# Designing a minibinder for a plant glucan endo-1,3-beta-D-glucosidase

The target is a glucan endo-1,3-beta-D-glucosidase from Apioideae, possibly a single domain of it. Its site is made largely of loops and combines exposed aromatic side chains with a cluster of acidic ones.

Target sequence: MRSKLPLMLFLLSSLGFFLQITSSGGLKAAVQPIGVCYGTFGNSQPPAREAVSLVQSVGIGRMRLYGPDHNALPALGNTNIEVTLGVPNDELEWVASSQDNANEWIQGNVQNYKQVKFRYIVVGNGISPVLDFKTSQYAPFLLPALQNIQSAIFAAGLQKRIKVTSAFDQTELLHQSFPPSQGELRTEIREFIDPIISLLVKNNAPILVNLHPYFDYIYKMPNNPIELASSKSKQDVRLQYALFQIPNKPLVQDGPLGYSNVFDAMVDSVYSALEKAGGSSLDIVVSEIGWPQASWSADNHIANNQNAATHNNRLIYHSEVGEYQGLTAFPPIFGLLLGVGVTGAGRCAAEALCCREDVVLSRRCRSMVEKLHV

Starting binder, 63 residues: MKLSEEEEILVRQLFFKYAYRNGIPLGENDPEYQNMTEEERKEYHKKMDEAYEEFLEEYKESR

Structure prediction before any mutation:
Amino acid sequence: MRSKLPLMLFLLSSLGFFLQITSSGGLKAAVQPIGVCYGTFGNSQPPAREAVSLVQSVGIGRMRLYGPDHNALPALGNTNIEVTLGVPNDELEWVASSQDNANEWIQGNVQNYKQVKFRYIVVGNGISPVLDFKTSQYAPFLLPALQNIQSAIFAAGLQKRIKVTSAFDQTELLHQSFPPSQGELRTEIREFIDPIISLLVKNNAPILVNLHPYFDYIYKMPNNPIELASSKSKQDVRLQYALFQIPNKPLVQDGPLGYSNVFDAMVDSVYSALEKAGGSSLDIVVSEIGWPQASWSADNHIANNQNAATHNNRLIYHSEVGEYQGLTAFPPIFGLLLGVGVTGAGRCAAEALCCREDVVLSRRCRSMVEKLHV
Amino acid sequence: MKLSEEEEILVRQLFFKYAYRNGIPLGENDPEYQNMTEEERKEYHKKMDEAYEEFLEEYKESR
């Protein structure tokens, strides 16, 4: 009891911003674009029913499961929470090996939960054929698993409600991410990723991307204007840039677009890379994000409760004026997974070129401006 | 075997990703960590540093 009280108080403190957004916004949309990630990682997470109850109480409208969780799925039944459900990497070969296996997977984990509002089936997570030795063995199975799961969704008549996609780690996708307009897919993964992009475009599915501003902070980028500004100041400008603490003044100028935070820059770098690879129509859903509450090292003072709360709360506030989906805190350190759904940074970046409208309009608005110039 | 600076950054990012997703790091929000003495916490973090070295060797072997 006592040993769990500080975690519960931290969760309530972090969710205090969520409650204020929900209550003080005056508008309670049927579905918030913000979600939380919930996994079975670590022992500090509440049981699934308590986690779902907390998410409901603060008006969070989405939840990501990294695999079938037969305790969480019943708890999500008869809620308005939109569910993102993963096909785990170690199940990809089995799903890829036959259409019957994919049909069985969908029957057992989706169709048997008729009262759950599934939105995305996420086949695999963070798979890289080259850069991630823990996932490279799964890379040959990803495309056929995607195809088989998509066919199973079609056969069940669910294709209008449920999109089939995959989640990729941004640092493993992009060779170039700075400035954002120079974002480009890694050459060595093109044979792997290009057919997947084509499939998602054909199916009008989004691409899911895991983003970690914390990693951008702790690993310096050479010749970065933010690094230069930080070296001339007694304040840690790179940390402020990562924590949304740079007010209304862009630190990075990229043509007509200015960036005052790393999140917007990271998202737009992925958009730029996708546009160059035939994926200009794809929406991006940010499927995992967060700031760690504890350090791997005892001496790391950057991974703490205060910075995690700052990051997550400012990201949520930022998302009220932008398009965000599927955000999380890193699971081992935060007892509840906190995530925010994001469809893209187009609204944040499009003020110079586009009108402001709903969640997907910033990409449509950008495309419309390009057509008008032709 | 020596890694380039870029490879060292990649390996640390991979380790960090897997450590945090798998719940390996304990912190001040975890009851188990809260109940540790200072000596136990130092030993815990020493073991985490050793876990990184094992991951690094596994990465090198995969190359």

At the outset, the binder's first helix runs along the target's Y219, F215 and acidic cluster, while its third helix reaches the target's F133 and W296. All structures and outcomes here are computed, and none has been confirmed by experiment. Each variant is made from the running best and compared with it.

## 1. Y20L+M48V

Y20L+M48V is expected to leave binding about as it is. In the first helix, Y20 only grazes the target's P292 and W296, whereas leucine rests against the target's F41. In the third helix, V48 keeps methionine's contact with target W296. Binder Y18 loses hold of target D132, so gains and losses may cancel. The starting design stays.

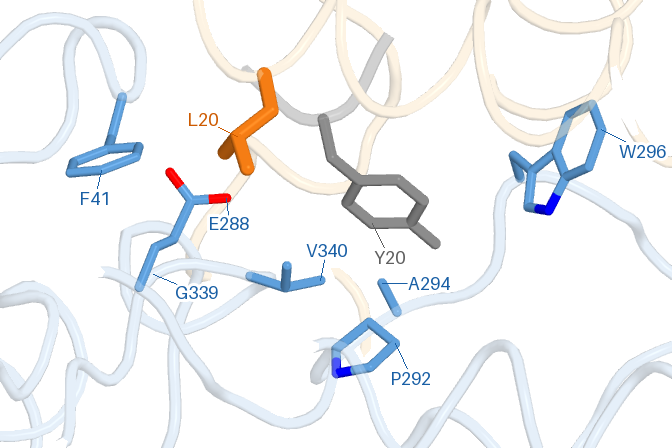
Y20L near the target's F41, P292 and W296, with the old side chain gray, the new one orange and target residues blue. These views use one predicted model apiece and draw its polar contacts as dashes; the text counts only contacts that most of the models share.

## 2. F15I+N29R

Relative to the running best, F15I+N29R weakens the predicted association. First-helix I15 still meets the target's W296, though perhaps less well than a flat ring does. In the binder's loop, R29 keeps the hydrogen bond to target N305 but loses asparagine's close packing.

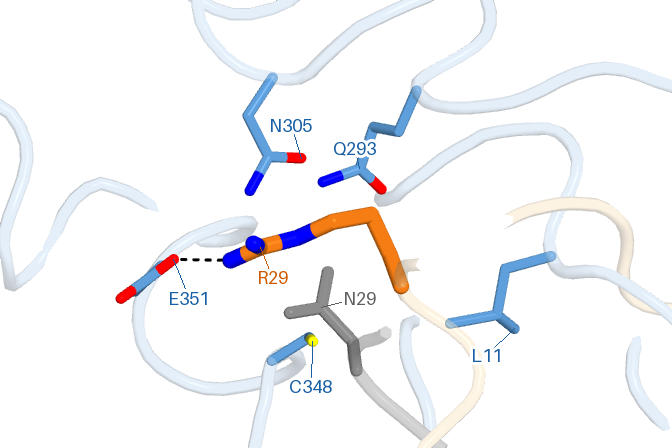
N29R near the target's Q293 and N305, with the old binder overlaid on the new pose.

## 3. L10F+K17V

With L10F+K17V installed, the design is predicted to be an inferior binder. Both positions lie in the first helix, and both lose steady contact. L10 had leaned on the target's L131, and K17 had formed salt bridges with the target's D132, D169 and E172. Short, uncharged valine cannot replace these, a plausible source of the loss.

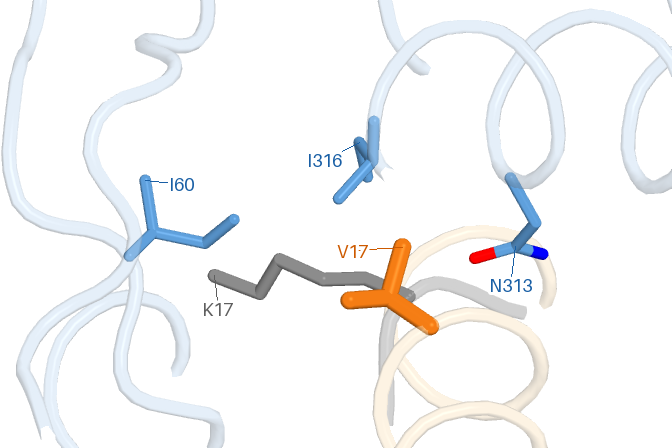
K17V with the target's I60, N313 and I316, the old binder overlaid on the new pose.

## 4. K17Y+G23D

After K17Y+G23D, the binder likely binds more loosely in the model. Tyrosine lies against the target's D169, H212 and F215, and loop residue D23 hydrogen-bonds to the backbone of target G42. Yet the lysine's salt bridges are gone, as is binder Y18's bond to target D132. Added contact apparently does not make up for the missing charge.

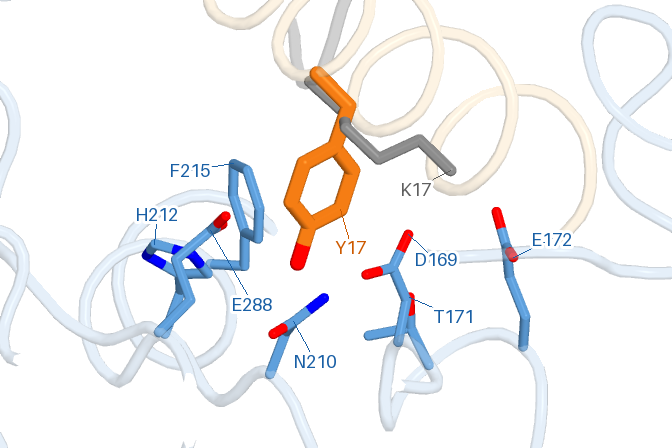
K17Y among the target's D169, E172, H212 and F215.

## 5. P25A+M48R

P25A+M48R is a predicted loss for binding. Shrinking the loop proline removes its contact with the target's W296. R48 stays against that tryptophan and hydrogen-bonds to its backbone, but binder H45 loses its own bond there. Poorer nonpolar cover of the ring may be the cost.

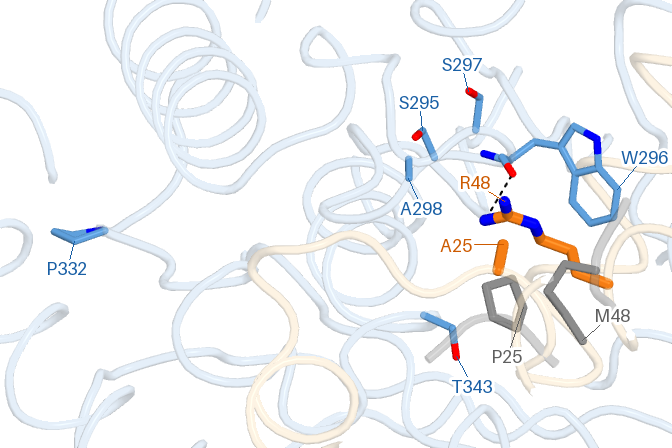
P25A and M48R around the target's S295, W296 and S297.

## 6. F16Q+Y18H

Built from the running best, the F16Q+Y18H variant is predicted to be the stronger binder. In the first helix, F16 had rested against the target's Y214, F215 and P292. Glutamine keeps F215, reaches W296 and adds a hydrogen bond to Y219. H18 preserves tyrosine's contacts with the target's D132 and K134. The new bond is a plausible explanation, though neither mutation is tested alone. Both carry forward.

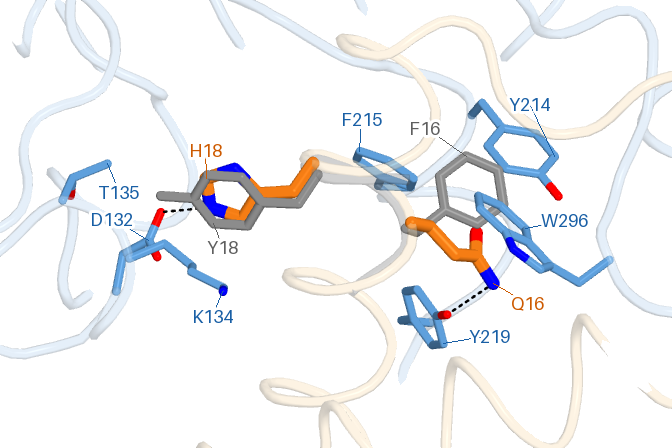
F16Q and Y18H with the target's D132, K134, F215, Y219 and W296.

## 7. G27Q+E58P

G27Q+E58P is expected to weaken binding. Loop residue Q27 gains hydrogen bonds to the target backbone at Q293 and A294. Proline, however, gives up E58's salt bridge to target K134 and its contact with F133, and may distort the binder's third helix.

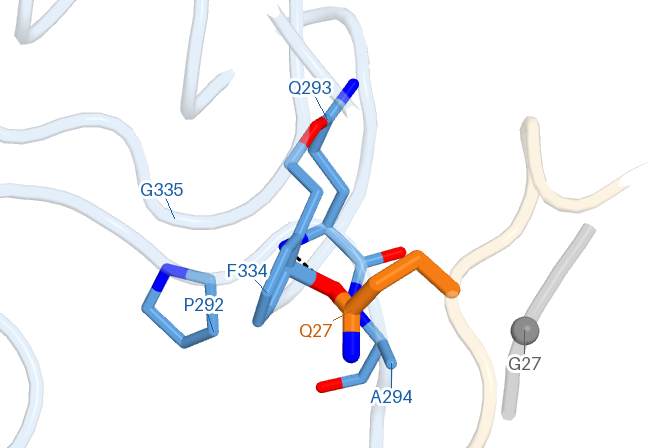
G27Q beside the target's P292, Q293 and A294.

## 8. L26Y+E58D

Against the running best, L26Y+E58D weakens the modelled association. Loop position 26 remains marginal to the interface. D58 still touches the target's F133 but forms no salt bridge with K134, probably because aspartate is shorter. Binder N29 also loses its hydrogen bond to target N305.

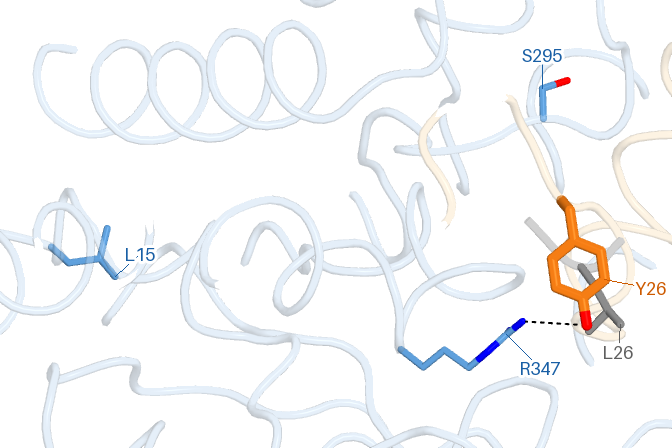
L26Y near the target's L15, S295 and R347.

## 9. N29R+Y59L

Carrying N29R+Y59L, the design is predicted to be a far inferior binder. Arginine now loses the target's N305 altogether, while third-helix L59 keeps tyrosine's contact with target F133. The binder settles differently, and its A19 and P25 lose contacts along the target's A294–W296 stretch. These changes do not clearly explain so large a drop.

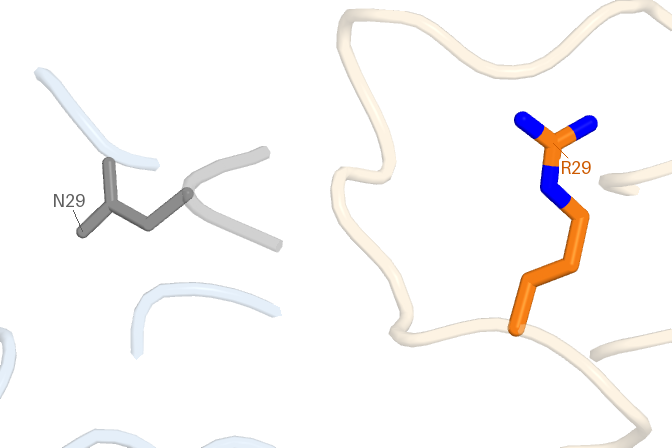
N29R with the old binder overlaid on the new pose and no target residue near enough to draw.

## 10. F15K+K17M

After F15K+K17M, the binder likely binds much more loosely, and the model cannot place it reliably. The mutations remove the ring that met the target's W296 and the charge that paired with its D132, D169 and E172. Losing both may unseat the first helix, but the new contacts are unknown.

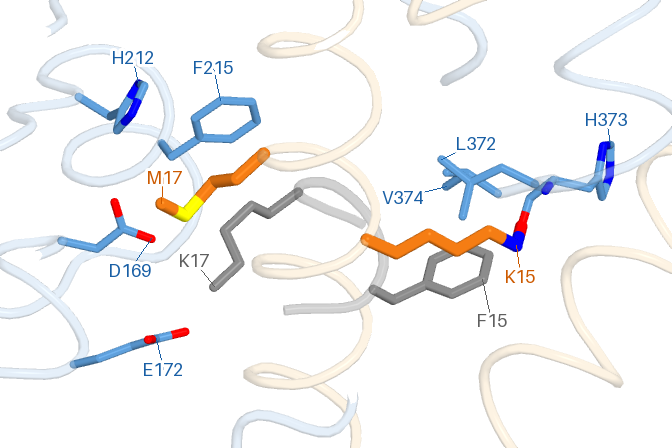
K17M and F15K with the target's D169, E172, H212 and F215.

## 11. I24R+L26E

I24R+L26E is a computed loss for binding. Before and after, these loop positions only brush the target's W296 and A294, so their contacts explain little. Replacing hydrophobic side chains with charges may unsettle the loop. Elsewhere, binder Q13 slips off target F215.

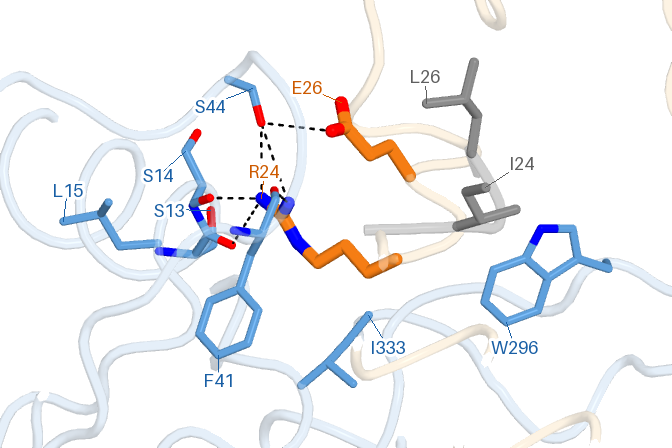
I24R and L26E with the target's F41, S44 and W296.

## 12. Q13Y+Y59F

The Q13Y+Y59F variant is modelled as a stronger binder than the running best. In the first helix, Q13 had hydrogen-bonded to the target's T171 and touched F215 and Y219. Tyrosine spreads across all of these, extends to E172 and M221, and hydrogen-bonds to E172. A ring with a polar tip seems well suited to this mixed surface. F59 retains the contact with target F133. Both mutations are kept.

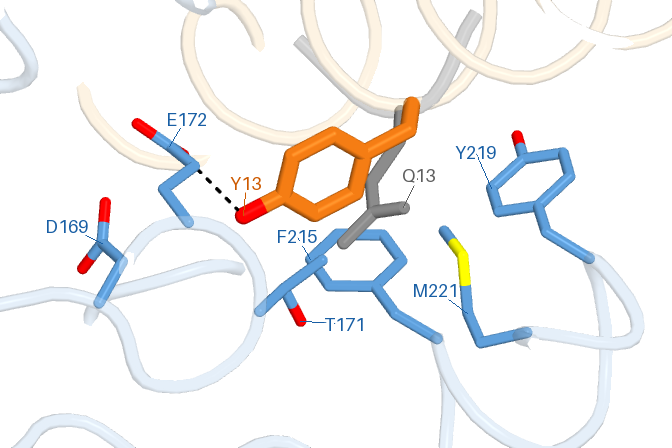
Q13Y among the target's T171, E172, F215, Y219 and M221.

## 13. R21Y+N29G

R21Y+N29G is expected to leave binding roughly unchanged. First-helix R21 gives up salt bridges with the target's D169 and E288, but tyrosine nestles against F41 and Y66 and hydrogen-bonds to N125 and E288. Glycine loses the bond to target N305. The tyrosine's contacts may offset these losses, and the running best stays.

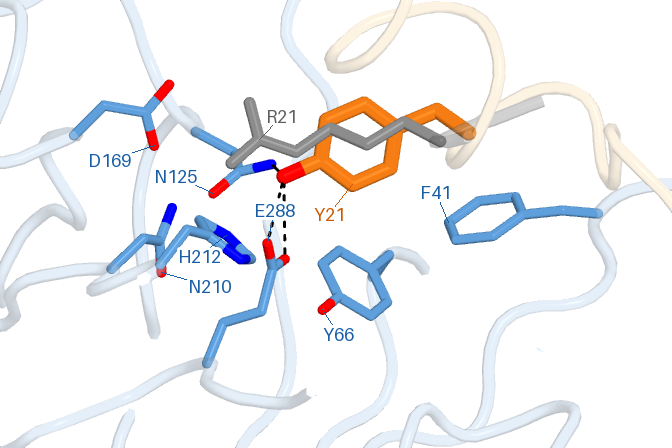
R21Y among the target's F41, Y66, N125, D169 and E288.

## 14. L10F+Y13N

Relative to the running best, L10F+Y13N weakens the predicted association. F10 keeps leucine's contact with the target's L131. Asparagine reaches only target F215, abandoning the broad contact and the E172 hydrogen bond that Y13 supplied. This fits a need for size at position 13, although L10F may contribute.

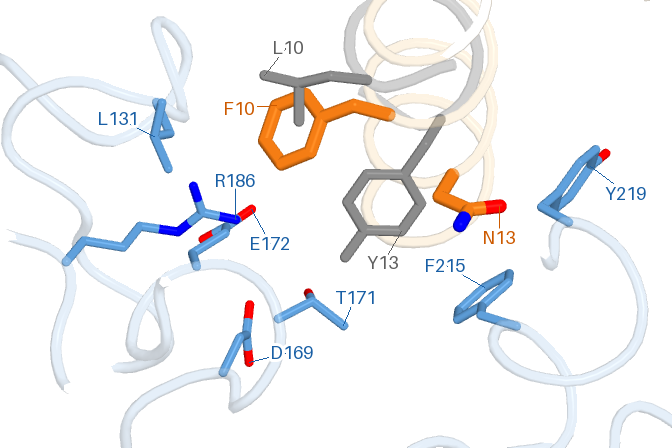
Y13N and L10F with the target's L131, T171, E172, F215 and Y219.

## 15. P25I+H45Y

With P25I+H45Y installed, the design is predicted to be a superior binder. Isoleucine keeps proline's contacts with the target's A294, S295 and W296. In the third helix, H45 had only skimmed target W296, whereas tyrosine lies along W296, S297 and A298. Binder Y52 now joins in against the tryptophan. Fuller enclosure of that ring probably helps, and the pair carries forward.

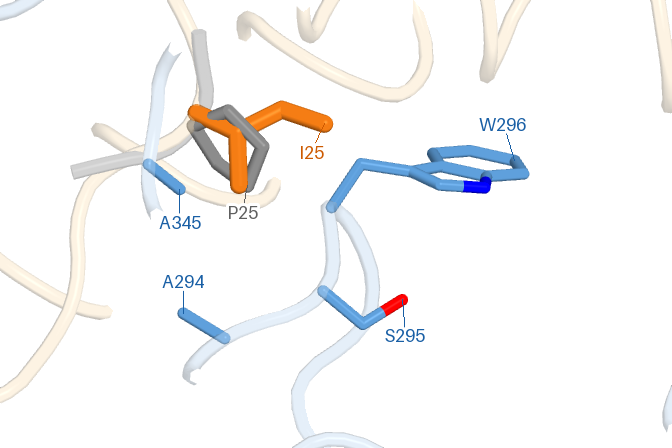
P25I beside the target's A294, S295 and W296.

## 16. Q16W+N29Y

After Q16W+N29Y, the binder likely binds more loosely in the model. Tryptophan touches a wide patch, including the target's Y214, F215, P292 and W296, but loses the hydrogen bond to Y219. It may also crowd binder Y20, which leaves target F215 and P292. Y29 touches target N305 without hydrogen-bonding to it.

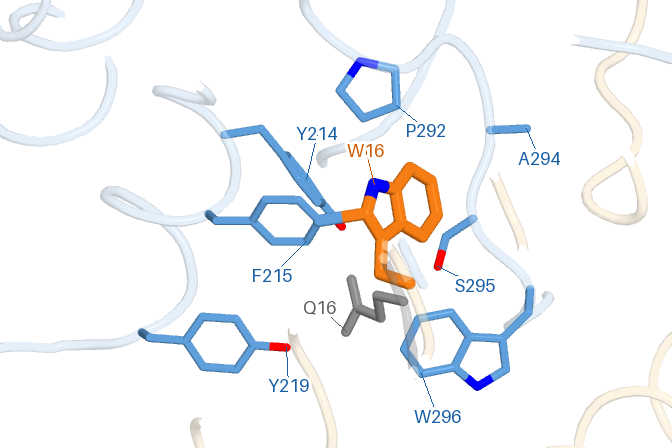
Q16W among the target's Y214, F215, Y219, P292 and W296.

## 17. Q16L+Y52T

Q16L+Y52T is a predicted loss for binding. Leucine contacts the target's F215, Y219 and W296 but cannot hydrogen-bond to Y219. Third-helix T52 no longer reaches target W296, and binder F15 and M48 lose that contact too. Either the missing bond or the uncovered ring could be responsible.

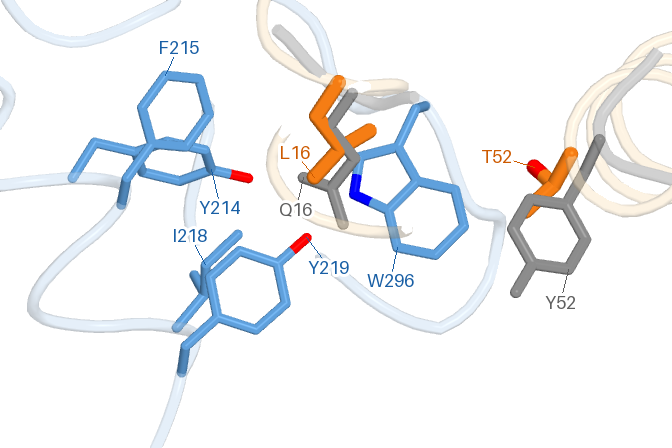
Q16L and Y52T with the target's F215, Y219 and W296.

## The best design and what the target wants

The best design is variant 15, which carries Q13Y+F16Q+Y18H+P25I+H45Y+Y59F. It is predicted to bind far better than the start, and its interface is modelled with confidence.

Final sequence: MKLSEEEEILVRYLFQKHAYRNGIILGENDPEYQNMTEEERKEYYKKMDEAYEEFLEEFKESR

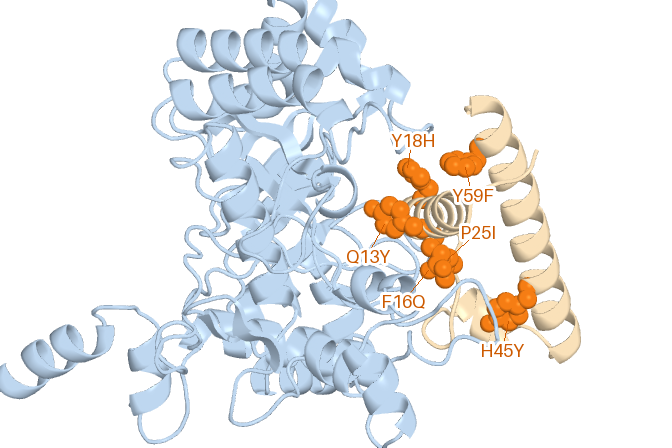
The final complex, with the target pale blue, the binder pale orange and side chains that differ from the start as orange spheres.

Because mutations come in pairs, preferences at single positions are inferences. The predictions favor lysine at binder position 17, facing the target's D132, D169 and E172. Beside it, they favor tyrosine at 13 to span the target's T171, E172, F215 and Y219, and glutamine at 16 to hydrogen-bond to Y219. Position 21 appears to accept arginine or tyrosine against target E288.

Around the target's W296, the predictions favor aromatic and hydrophobic cover from the binder's F15, I25, Y45, M48 and Y52. At the target's D132–K134 loop, they favor a hydrogen-bonding ring at 18, aromatics at 55 and 59, and glutamate at 58 to reach K134.

Changes to avoid, on these predictions, include removing the charge at 17, shrinking 13, 52 or 58, making 16 hydrophobic, and putting charges at 15, 24, 26 or 48. Extra contact is generally a poor trade when it costs the K17 salt bridges or the Q16 hydrogen bond.